# Shaping a nanobody against a biotin carrier protein

The starting design is a 123-residue nanobody that lays its CDR loops and part of its framework across strands and loops of the target, the biotin carboxyl carrier protein of acetyl-CoA carboxylase from Saccharopolyspora. All structures here are modelled, and every verdict on binding is a prediction drawn from them, not a measurement.

Target sequence: MSTVEAHVPGVFYRRPSPDAAPFIEAGSVVEAGQTIALIEIMKTFNEVKADKSCRVSKILLDDGDEVDVGQTMFEVDEP

Starting nanobody: QVQLQESGGGLVQAGGSLRLSCAASERSSNISSMGWFRQAPGREREFLAQISWKRGSTYYAESVKDRTTISRDNAKNTVYLEMNNLNADDTGIYFCAALVRPPDDPRRYDLYWGQGTQVTVSS

A model of the two together, with the target as the first chain:
Amino acid sequence: MSTVEAHVPGVFYRRPSPDAAPFIEAGSVVEAGQTIALIEIMKTFNEVKADKSCRVSKILLDDGDEVDVGQTMFEVDEP
Amino acid sequence: QVQLQESGGGLVQAGGSLRLSCAASERSSNISSMGWFRQAPGREREFLAQISWKRGSTYYAESVKDRTTISRDNAKNTVYLEMNNLNADDTGIYFCAALVRPPDDPRRYDLYWGQGTQVTVSS
């Protein structure tokens, strides 16, 4: 089990827009470079990308939650 | 609705420092963060720094992070920007911004702007 932590502070979003489906769900297998969340900094949206292939086992935040540097956003394991 | 008032702009010598402040009119816990932007003549508005209101965590644009400090005084509802080693490229209008969570939608944030304060760097 590994984690994905925020490296910038801001507002967390699971989806690219309010009307869209989430980027991923718990259980999703993702590839390196795949966008899995957004962090908004002053209305500029920054992509959170997987750095390697992994399975997302838990999603710890929801749309509109504030996130700080070092805070765990996802738990991941091997695909 | 939050109103923001910047102060501290003016004429600064090259190699000097700017020290700006921005007071928010509303003493409300619905401010998520405050920050600073600037707009040089003929350029788009550029993000400089953000501070989270509750925890005090800071984030800086890479181009200025080595000479810039953002800080806050929650009791005064005020955010500050200090930038050192100024040069002509730092001339512009500096804007305070506040990211606010409106009470009617906890997942939506609105960005409010101050009027801006001019900083001019002379040689």
């Amino acid at each position: 089990m590994s984690t994905v932590e925020a490296h910038v502070p801001g507002v967390f979003y699971r989806r690219p827009s309010p009307d869209a489906a989430p980027f991923i769900e718990a259980g999703s297998v993702v590839e390196a470079g795949q966008t899995i969340a957004l962090i908004e900094i002053m209305k500029t949206f920054n992509e959170v990308k997987a750095d390697k292939s992994c399975r997302v086992s838990k999603i710890l935040l929801d749309d509109g939650d504030e996130v700080d540097v070092g805070q765990t956003m996802f738990e991941v394991d091997e695909p | 609705q939050v109103q923001l008032q910047e102060s501290g702009g003016g004429l600064v010598q090259a190699g000097g420092s700017l020290r700006l402040s921005c007071a928010a009119s509303e003493r409300s816990s619905n401010i998520s963060s405050m920050g600073w932007f600037r707009q040089a003549p003929g350029r788009e508005r550029e993000f400089l720094a953000q501070i989270s209101w509750k925890r005090g965590s800071t984030y800086y644009a890479e181009s200025v992070k080595d000479r810039t400090t953002i800080s806050r005084d929650n009791a005064k509802n005020t955010v500050y920007l200090e930038m050192n080693n100024l040069n002509a490229d730092d001339t512009g209008i500096y804007f305070c911004a506040a990211l606010v969570r409106p009470p009617d939608d906890p997942r939506r944030y609105d960005l409010y702007w101050g009027q801006g304060t001019q900083v001019t760097v002379s040689s």

Residues are numbered sequentially along each chain, not by an antibody scheme. The binder's Phe37, Phe47, Gln50 and Leu111 gather around target Met42, while its Tyr59 rests on target Val8, Pro9 and Ile41. Binder Ser32, Arg55 and Ser57 meet an acidic edge formed by target Glu66 and Asp68, and in CDR3, Tyr109 reaches target Val11, Lys43 and Gly64. Each variant is compared with its parent, the best design so far.

## 1. Positions 34 and 55

What comes of tryptophan in place of Met34 in CDR1, with asparagine in place of Arg55 in CDR2? The variant ranks far worse and is dropped. Met34 only grazes target Met42, while Arg55 forms a salt bridge with target Asp68. The variant cannot be placed reliably on the target, so the effects of added bulk and lost charge stay unresolved.

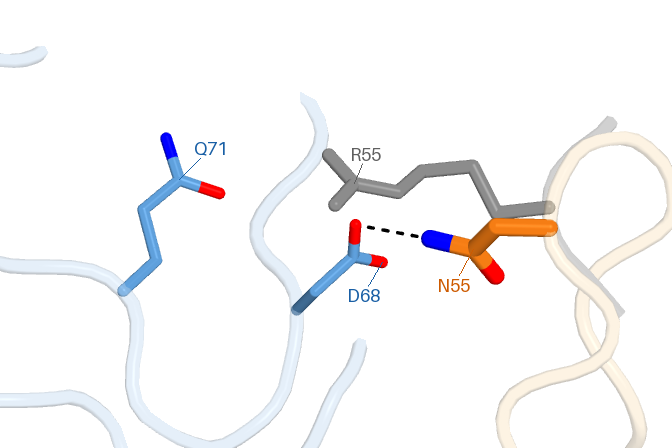
Asparagine in place of Arg55 near target Asp68 and Gln71, with the old side chain gray, the new one orange and target residues blue. The close-ups each come from a single predicted structure, whose polar contacts are dashed; the description keeps to bonds found in a majority of the models.

## 2. Position 57

How does tryptophan in place of Ser57 fare in CDR2? It ranks worse, and the parent stays. Serine hydrogen-bonds to target Asp68; tryptophan also makes such a bond and leans against that residue too. These contacts do not explain the decline, but they show that more contact need not mean a better design.

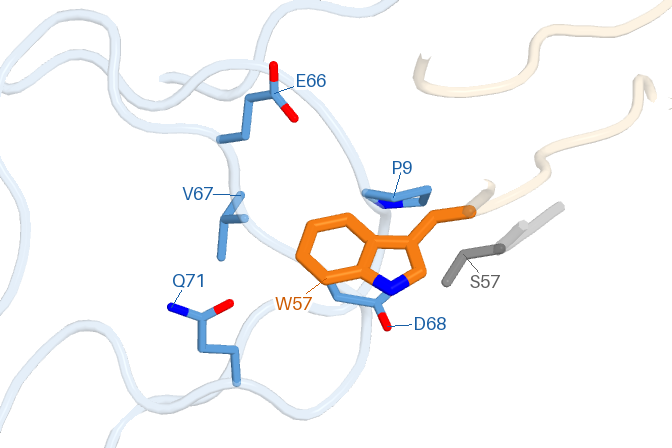
Tryptophan in place of Ser57, with target Pro9, Glu66, Val67 and Asp68.

## 3. Position 55

And tyrosine in place of Arg55, in the same loop? This ranks better and becomes the parent. The salt bridge to target Asp68 gives way to a ring lying along target Glu66, Val67 and Asp68, although binder Tyr59 loses touch with target Pro9. Covering this acidic edge may be worth more here than pairing with one of its charges.

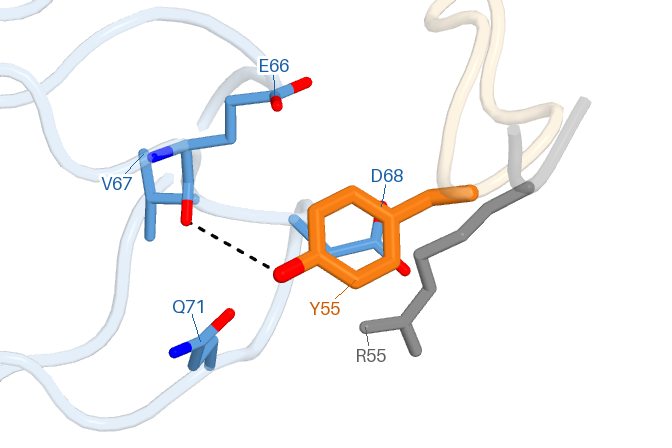
Tyrosine in place of Arg55, with target Glu66, Val67 and Asp68.

## 4. Positions 33, 52, 97 and 109

What if all three CDRs change, with tyrosine in place of both Ser33 and Ser52, valine in place of Ala97 and glutamine in place of Tyr109? The result ranks far worse and is discarded. In the parent, Ser33 and Ala97 skim target Met42, Ser52 has no lasting partner, and Tyr109 covers target Val11 and Gly64. No dependable complex emerges, so crowding and loss of the ring at 109 are only possible causes.

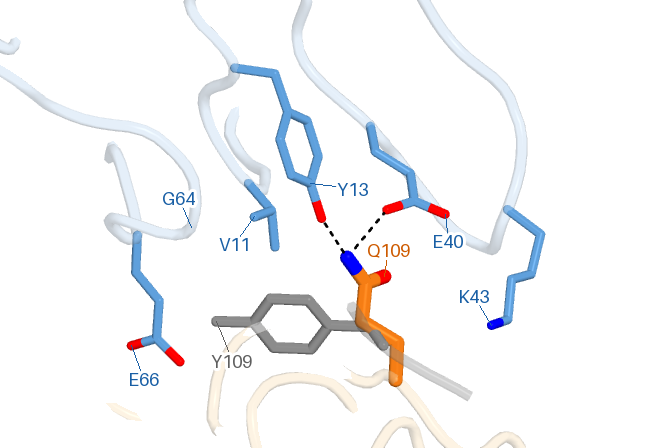
Glutamine in place of Tyr109, with target Val11, Lys43 and Gly64.

## 5. Positions 101 and 106

How does CDR3 take lysine in place of both Arg101 and Pro106? The pair ranks better and is carried forward. Arg101 has no stable contact in this parent, and Lys101 just brushes target Gly64; Lys106 gives up proline's faint touch on target Asp63 and Gly64. Nearby, binder Arg108 settles onto target Tyr13, Pro18 and Phe45 as binder Arg107 leaves target Asp63. The gain may come from a rearranged loop, with neither change separately creditable.

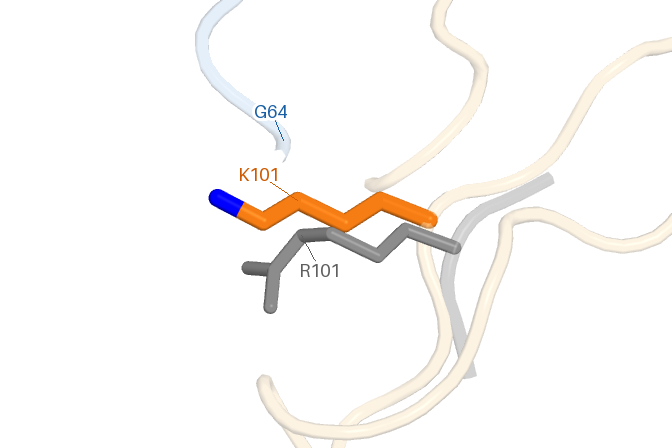
Lysine in place of Arg101, with target Gly64.

## 6. Positions 32, 35, 59 and 108

What follows from proline in place of Ser32, arginine in place of Gly35, tryptophan in place of Tyr59 and valine in place of Arg108? This variant ranks far worse, leaving the parent standing. There, Ser32 hydrogen-bonds to target Glu66, Gly35 borders target Met42, Tyr59 meets target Val8 and Ile41, and Arg108 covers the patch around target Pro18. Any of these could be disturbed, but the variant's placement is too uncertain to say which.

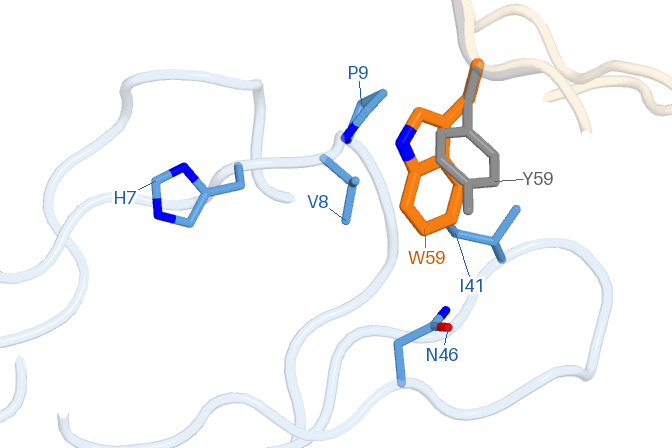
Tryptophan in place of Tyr59, overlaid on the parent's pose, with target Val8, Pro9 and Ile41.

## 7. Positions 54, 57, 108 and 109

What about tyrosine in place of Lys54 and arginine in place of Ser57 in CDR2, plus isoleucine in place of Arg108 and phenylalanine in place of Tyr109 in CDR3? Together they rank far worse, and none is kept. Lys54 scarcely reaches target Glu66, but Ser57 engages target Pro9 and Asp68, Arg108 the target's Pro18 patch, and Tyr109 the target backbone. With no trustworthy arrangement for the variant, the blame cannot be divided.

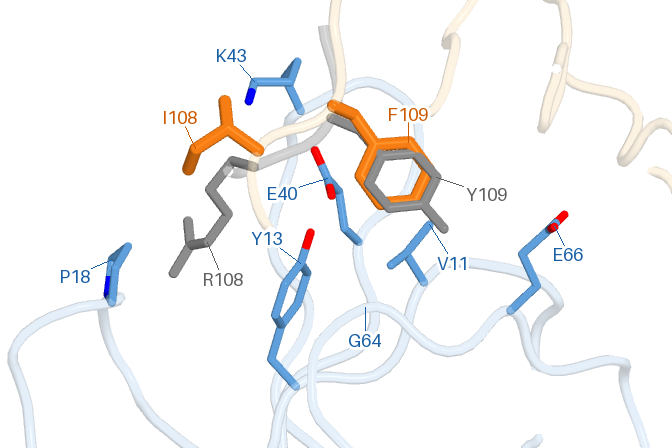
Isoleucine in place of Arg108 and phenylalanine in place of Tyr109, overlaid on the parent's pose, with target Val11, Tyr13, Pro18 and Gly64.

## 8. Position 109

Where does arginine in place of Tyr109 land on its own? It ranks about level, so the parent is retained. Like tyrosine, arginine touches target Val11, bonds through its own backbone to target Lys43, and bonds to the backbone of target Gly64. It adds contact with target Glu40 and a salt bridge to target Glu66, but binder Arg108 leaves its patch, so gains and losses may cancel.

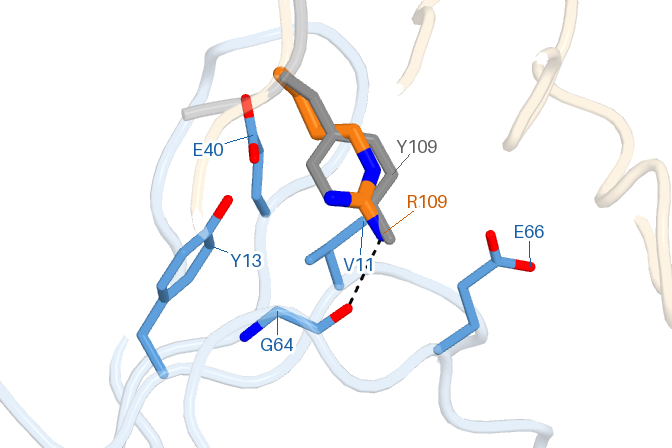
Arginine in place of Tyr109, with target Val11, Glu40, Gly64 and Glu66.

## 9. Positions 57, 101, 109 and 110

What happens with tryptophan in place of Ser57, arginine in place of both Lys101 and Tyr109, and glutamate in place of Asp110? The combination ranks better and is the new parent. Trp57 trades serine's contact with target Pro9 for target Glu66, Val67 and Asp68, still hydrogen-bonding to the last. Arg109 keeps the bonds to target Lys43 and Gly64 and rests against target Glu40 instead of Val11. Arg101 and Glu110 hold no steady contacts.

Elsewhere in the binder, Ser52 takes over from Ser32 in bonding to target Glu66, Tyr55 withdraws from target Val67 and Asp68, and Arg107 meets target Arg15 despite their like charges. Neither Trp57 nor Arg109 helps alone in earlier parents, which suggests that context matters, though no single change can claim the gain.

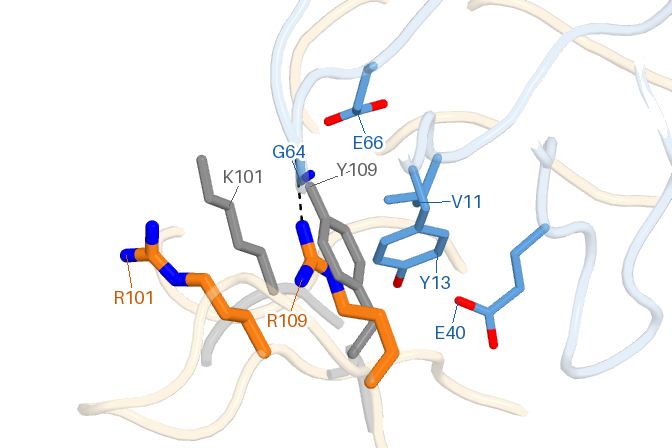
Arginine in place of both Tyr109 and Lys101, with target Val11, Glu40, Gly64 and Glu66.

## 10. Positions 33, 35, 52 and 99

How do tyrosine in place of Ser33, arginine in place of Gly35, aspartate in place of Ser52 and proline in place of Leu99 work together? They rank far worse and are set aside. The parent's Ser33 and Gly35 fringe target Met42, its Ser52 bonds to target Glu66, and its Leu99 nestles against target Glu40, Met42 and Lys43. Bulk, charge or proline's backbone constraint could each hurt; the variant has no reliable fit to inspect.

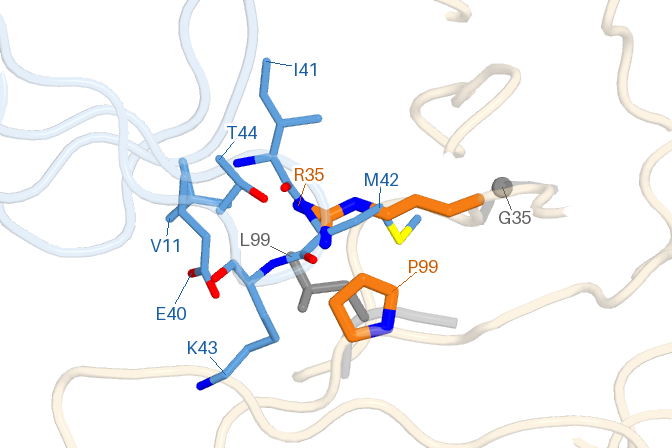
Proline in place of Leu99 and arginine in place of Gly35, overlaid on the parent's pose, with target Glu40, Met42 and Lys43.

## 11. Position 52

What does aspartate in place of Ser52 do by itself in CDR2? It ranks far worse, so serine stays. No convincing bound arrangement is found, but chemistry offers a likely reason: a hydroxyl that hydrogen-bonds to target Glu66 becomes a carboxylate that would repel it. This change could suffice to explain the previous variant, without clearing the other changes there.

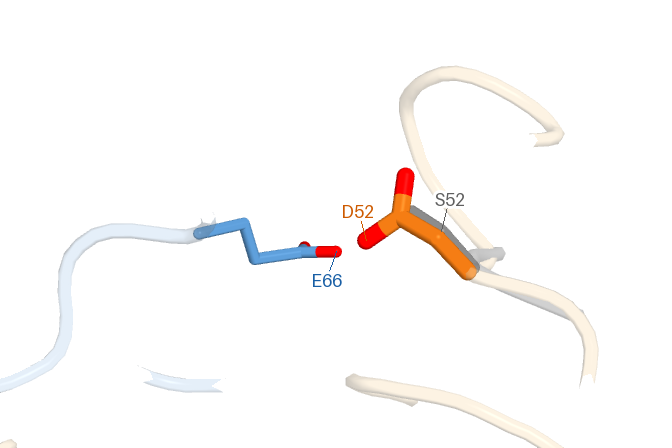
Aspartate in place of Ser52, overlaid on the parent's pose, with target Glu66.

## 12. Positions 50 and 108

And asparagine in place of Gln50 in CDR2, with isoleucine in place of Arg108 in CDR3? Ranking worse, the pair is not kept. Asn50 retains target Met42 and adds target Ile41, and Ile108 touches target Pro18 as arginine does. However, binder Arg107 loses target Arg15 and Pro18 and its salt bridge to target Asp63, so the cost may be indirect.

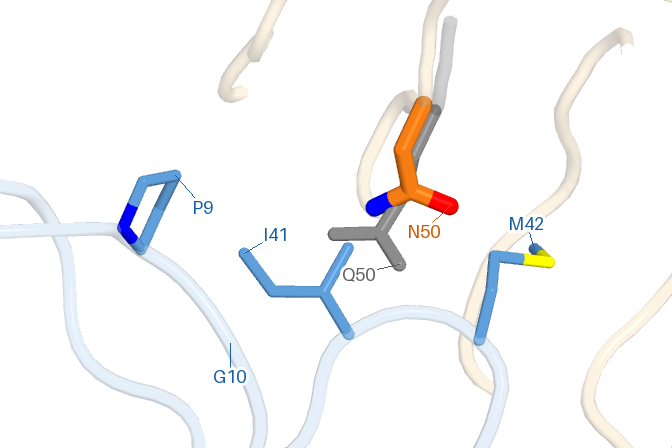
Asparagine in place of Gln50, with target Ile41 and Met42.

## 13. Position 55

What is the effect of phenylalanine in place of Tyr55 in CDR2? The ranking is essentially unchanged, and tyrosine remains. Either ring lies against target Glu66, suggesting that the hydroxyl contributes little in this parent.

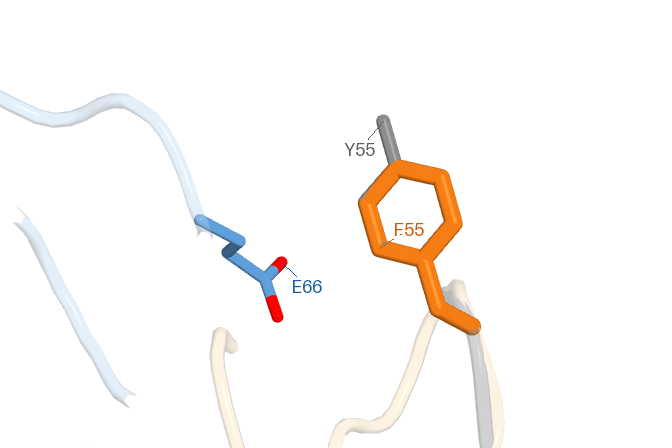
Phenylalanine in place of Tyr55, with target Glu66.

## 14. Positions 32, 34, 97 and 107

How does the design respond to lysine in place of Ser32 and alanine in place of Met34 in CDR1, with valine in place of Ala97 and asparagine in place of Arg107 in CDR3? It ranks far worse, and the parent stands. Lys32 exchanges light contacts for a bond to the backbone of target Gly64, Ala34 still skims target Met42, and Val97 presses closer to that methionine. Binder Arg109 gains a salt bridge to target Glu40.

Against this, Asn107 merely rests on target Pro18, losing arginine's bond to that backbone, its contact with target Arg15 and its salt bridge to target Asp63. Binder Leu99 also leaves target Glu40 and Met42, and binder Arg108 leaves target Pro18. These losses plausibly outweigh the gains.

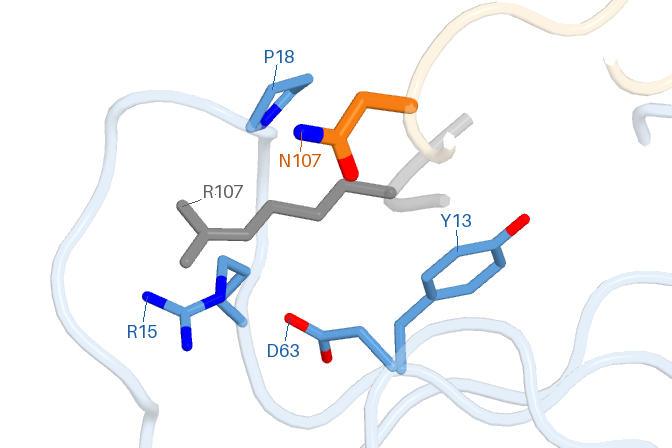
Asparagine in place of Arg107, with target Arg15, Pro18 and Asp63.

## 15. Position 99

What does tyrosine in place of Leu99 bring to CDR3? The variant ranks far worse, so leucine is kept. Tyrosine still touches target Glu40 and Met42 and adds a hydrogen bond to the glutamate, but loses target Lys43. Binder Arg101 gains a salt bridge to target Glu66, while binder Arg107 abandons target Arg15 and Pro18 and bonds through its backbone to target Tyr13. The larger ring seems to displace the loop at a cost that the new bonds do not repay.

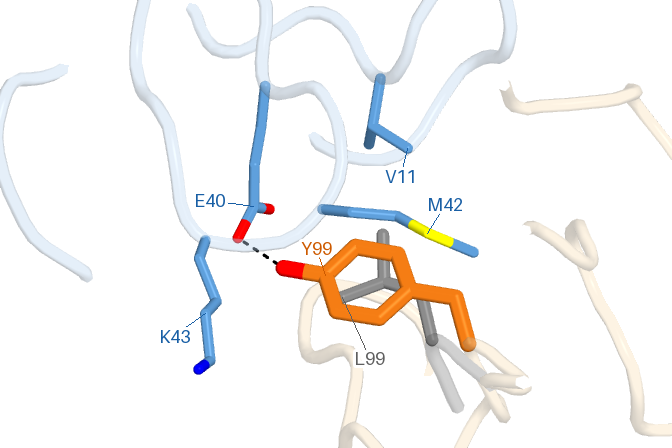
Tyrosine in place of Leu99, with target Glu40, Met42 and Lys43.

## 16. Position 50

How does phenylalanine in place of Gln50 suit CDR2? It ranks worse and is not adopted. Glutamine contacts target Met42, whereas the ring also reaches target Pro9 and Ile41. The contacts leave this decline unexplained.

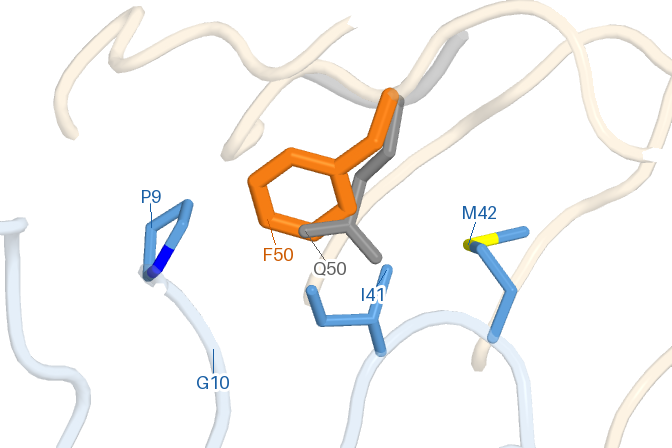
Phenylalanine in place of Gln50, with target Pro9, Ile41 and Met42.

## The resulting design and what the target wants

The best design is variant 9, which ranks far better than the start and has a confidently predicted interface. It carries tyrosine in place of Arg55, tryptophan in place of Ser57, lysine in place of Pro106, arginine in place of Tyr109 and glutamate in place of Asp110. Position 101 is back to arginine.

Final nanobody: QVQLQESGGGLVQAGGSLRLSCAASERSSNISSMGWFRQAPGREREFLAQISWKYGWTYYAESVKDRTTISRDNAKNTVYLEMNNLNADDTGIYFCAALVRPPDDKRRRELYWGQGTQVTVSS

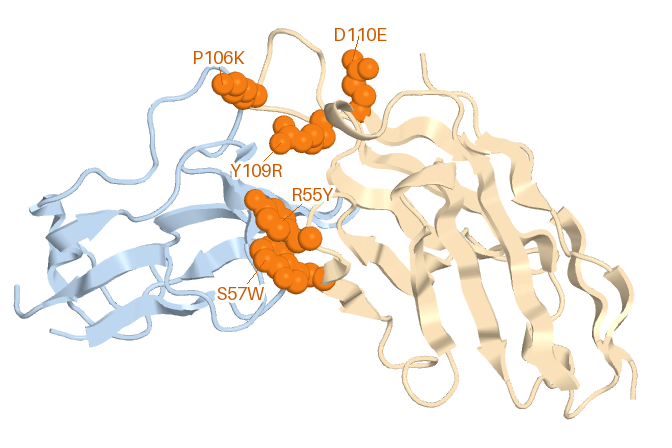
The whole final complex, with the target pale blue, the binder pale orange and side chains that differ from the start as orange spheres.

The predictions favor a largely hydrophobic cradle for target Met42, built from binder Phe37, Phe47, Gln50, Leu99 and Leu111, with binder Tyr59 covering target Val8, Pro9 and Ile41. Along the target's acidic edge, they favor a small, neutral hydrogen-bond donor at binder position 52 and an aromatic ring at 55, either tyrosine or phenylalanine. Tryptophan at 57 is supported only in company with other changes.

In CDR3, the models favor keeping Arg107 within reach of target Pro18 and Asp63, and a residue at 109 that preserves the hydrogen bonds to target Lys43 and Gly64, as tyrosine and arginine both do. They argue against a negative charge at binder position 52, aromatic bulk at 50 or 99, and new contacts that come at the price of pulling CDR3 from its existing ones.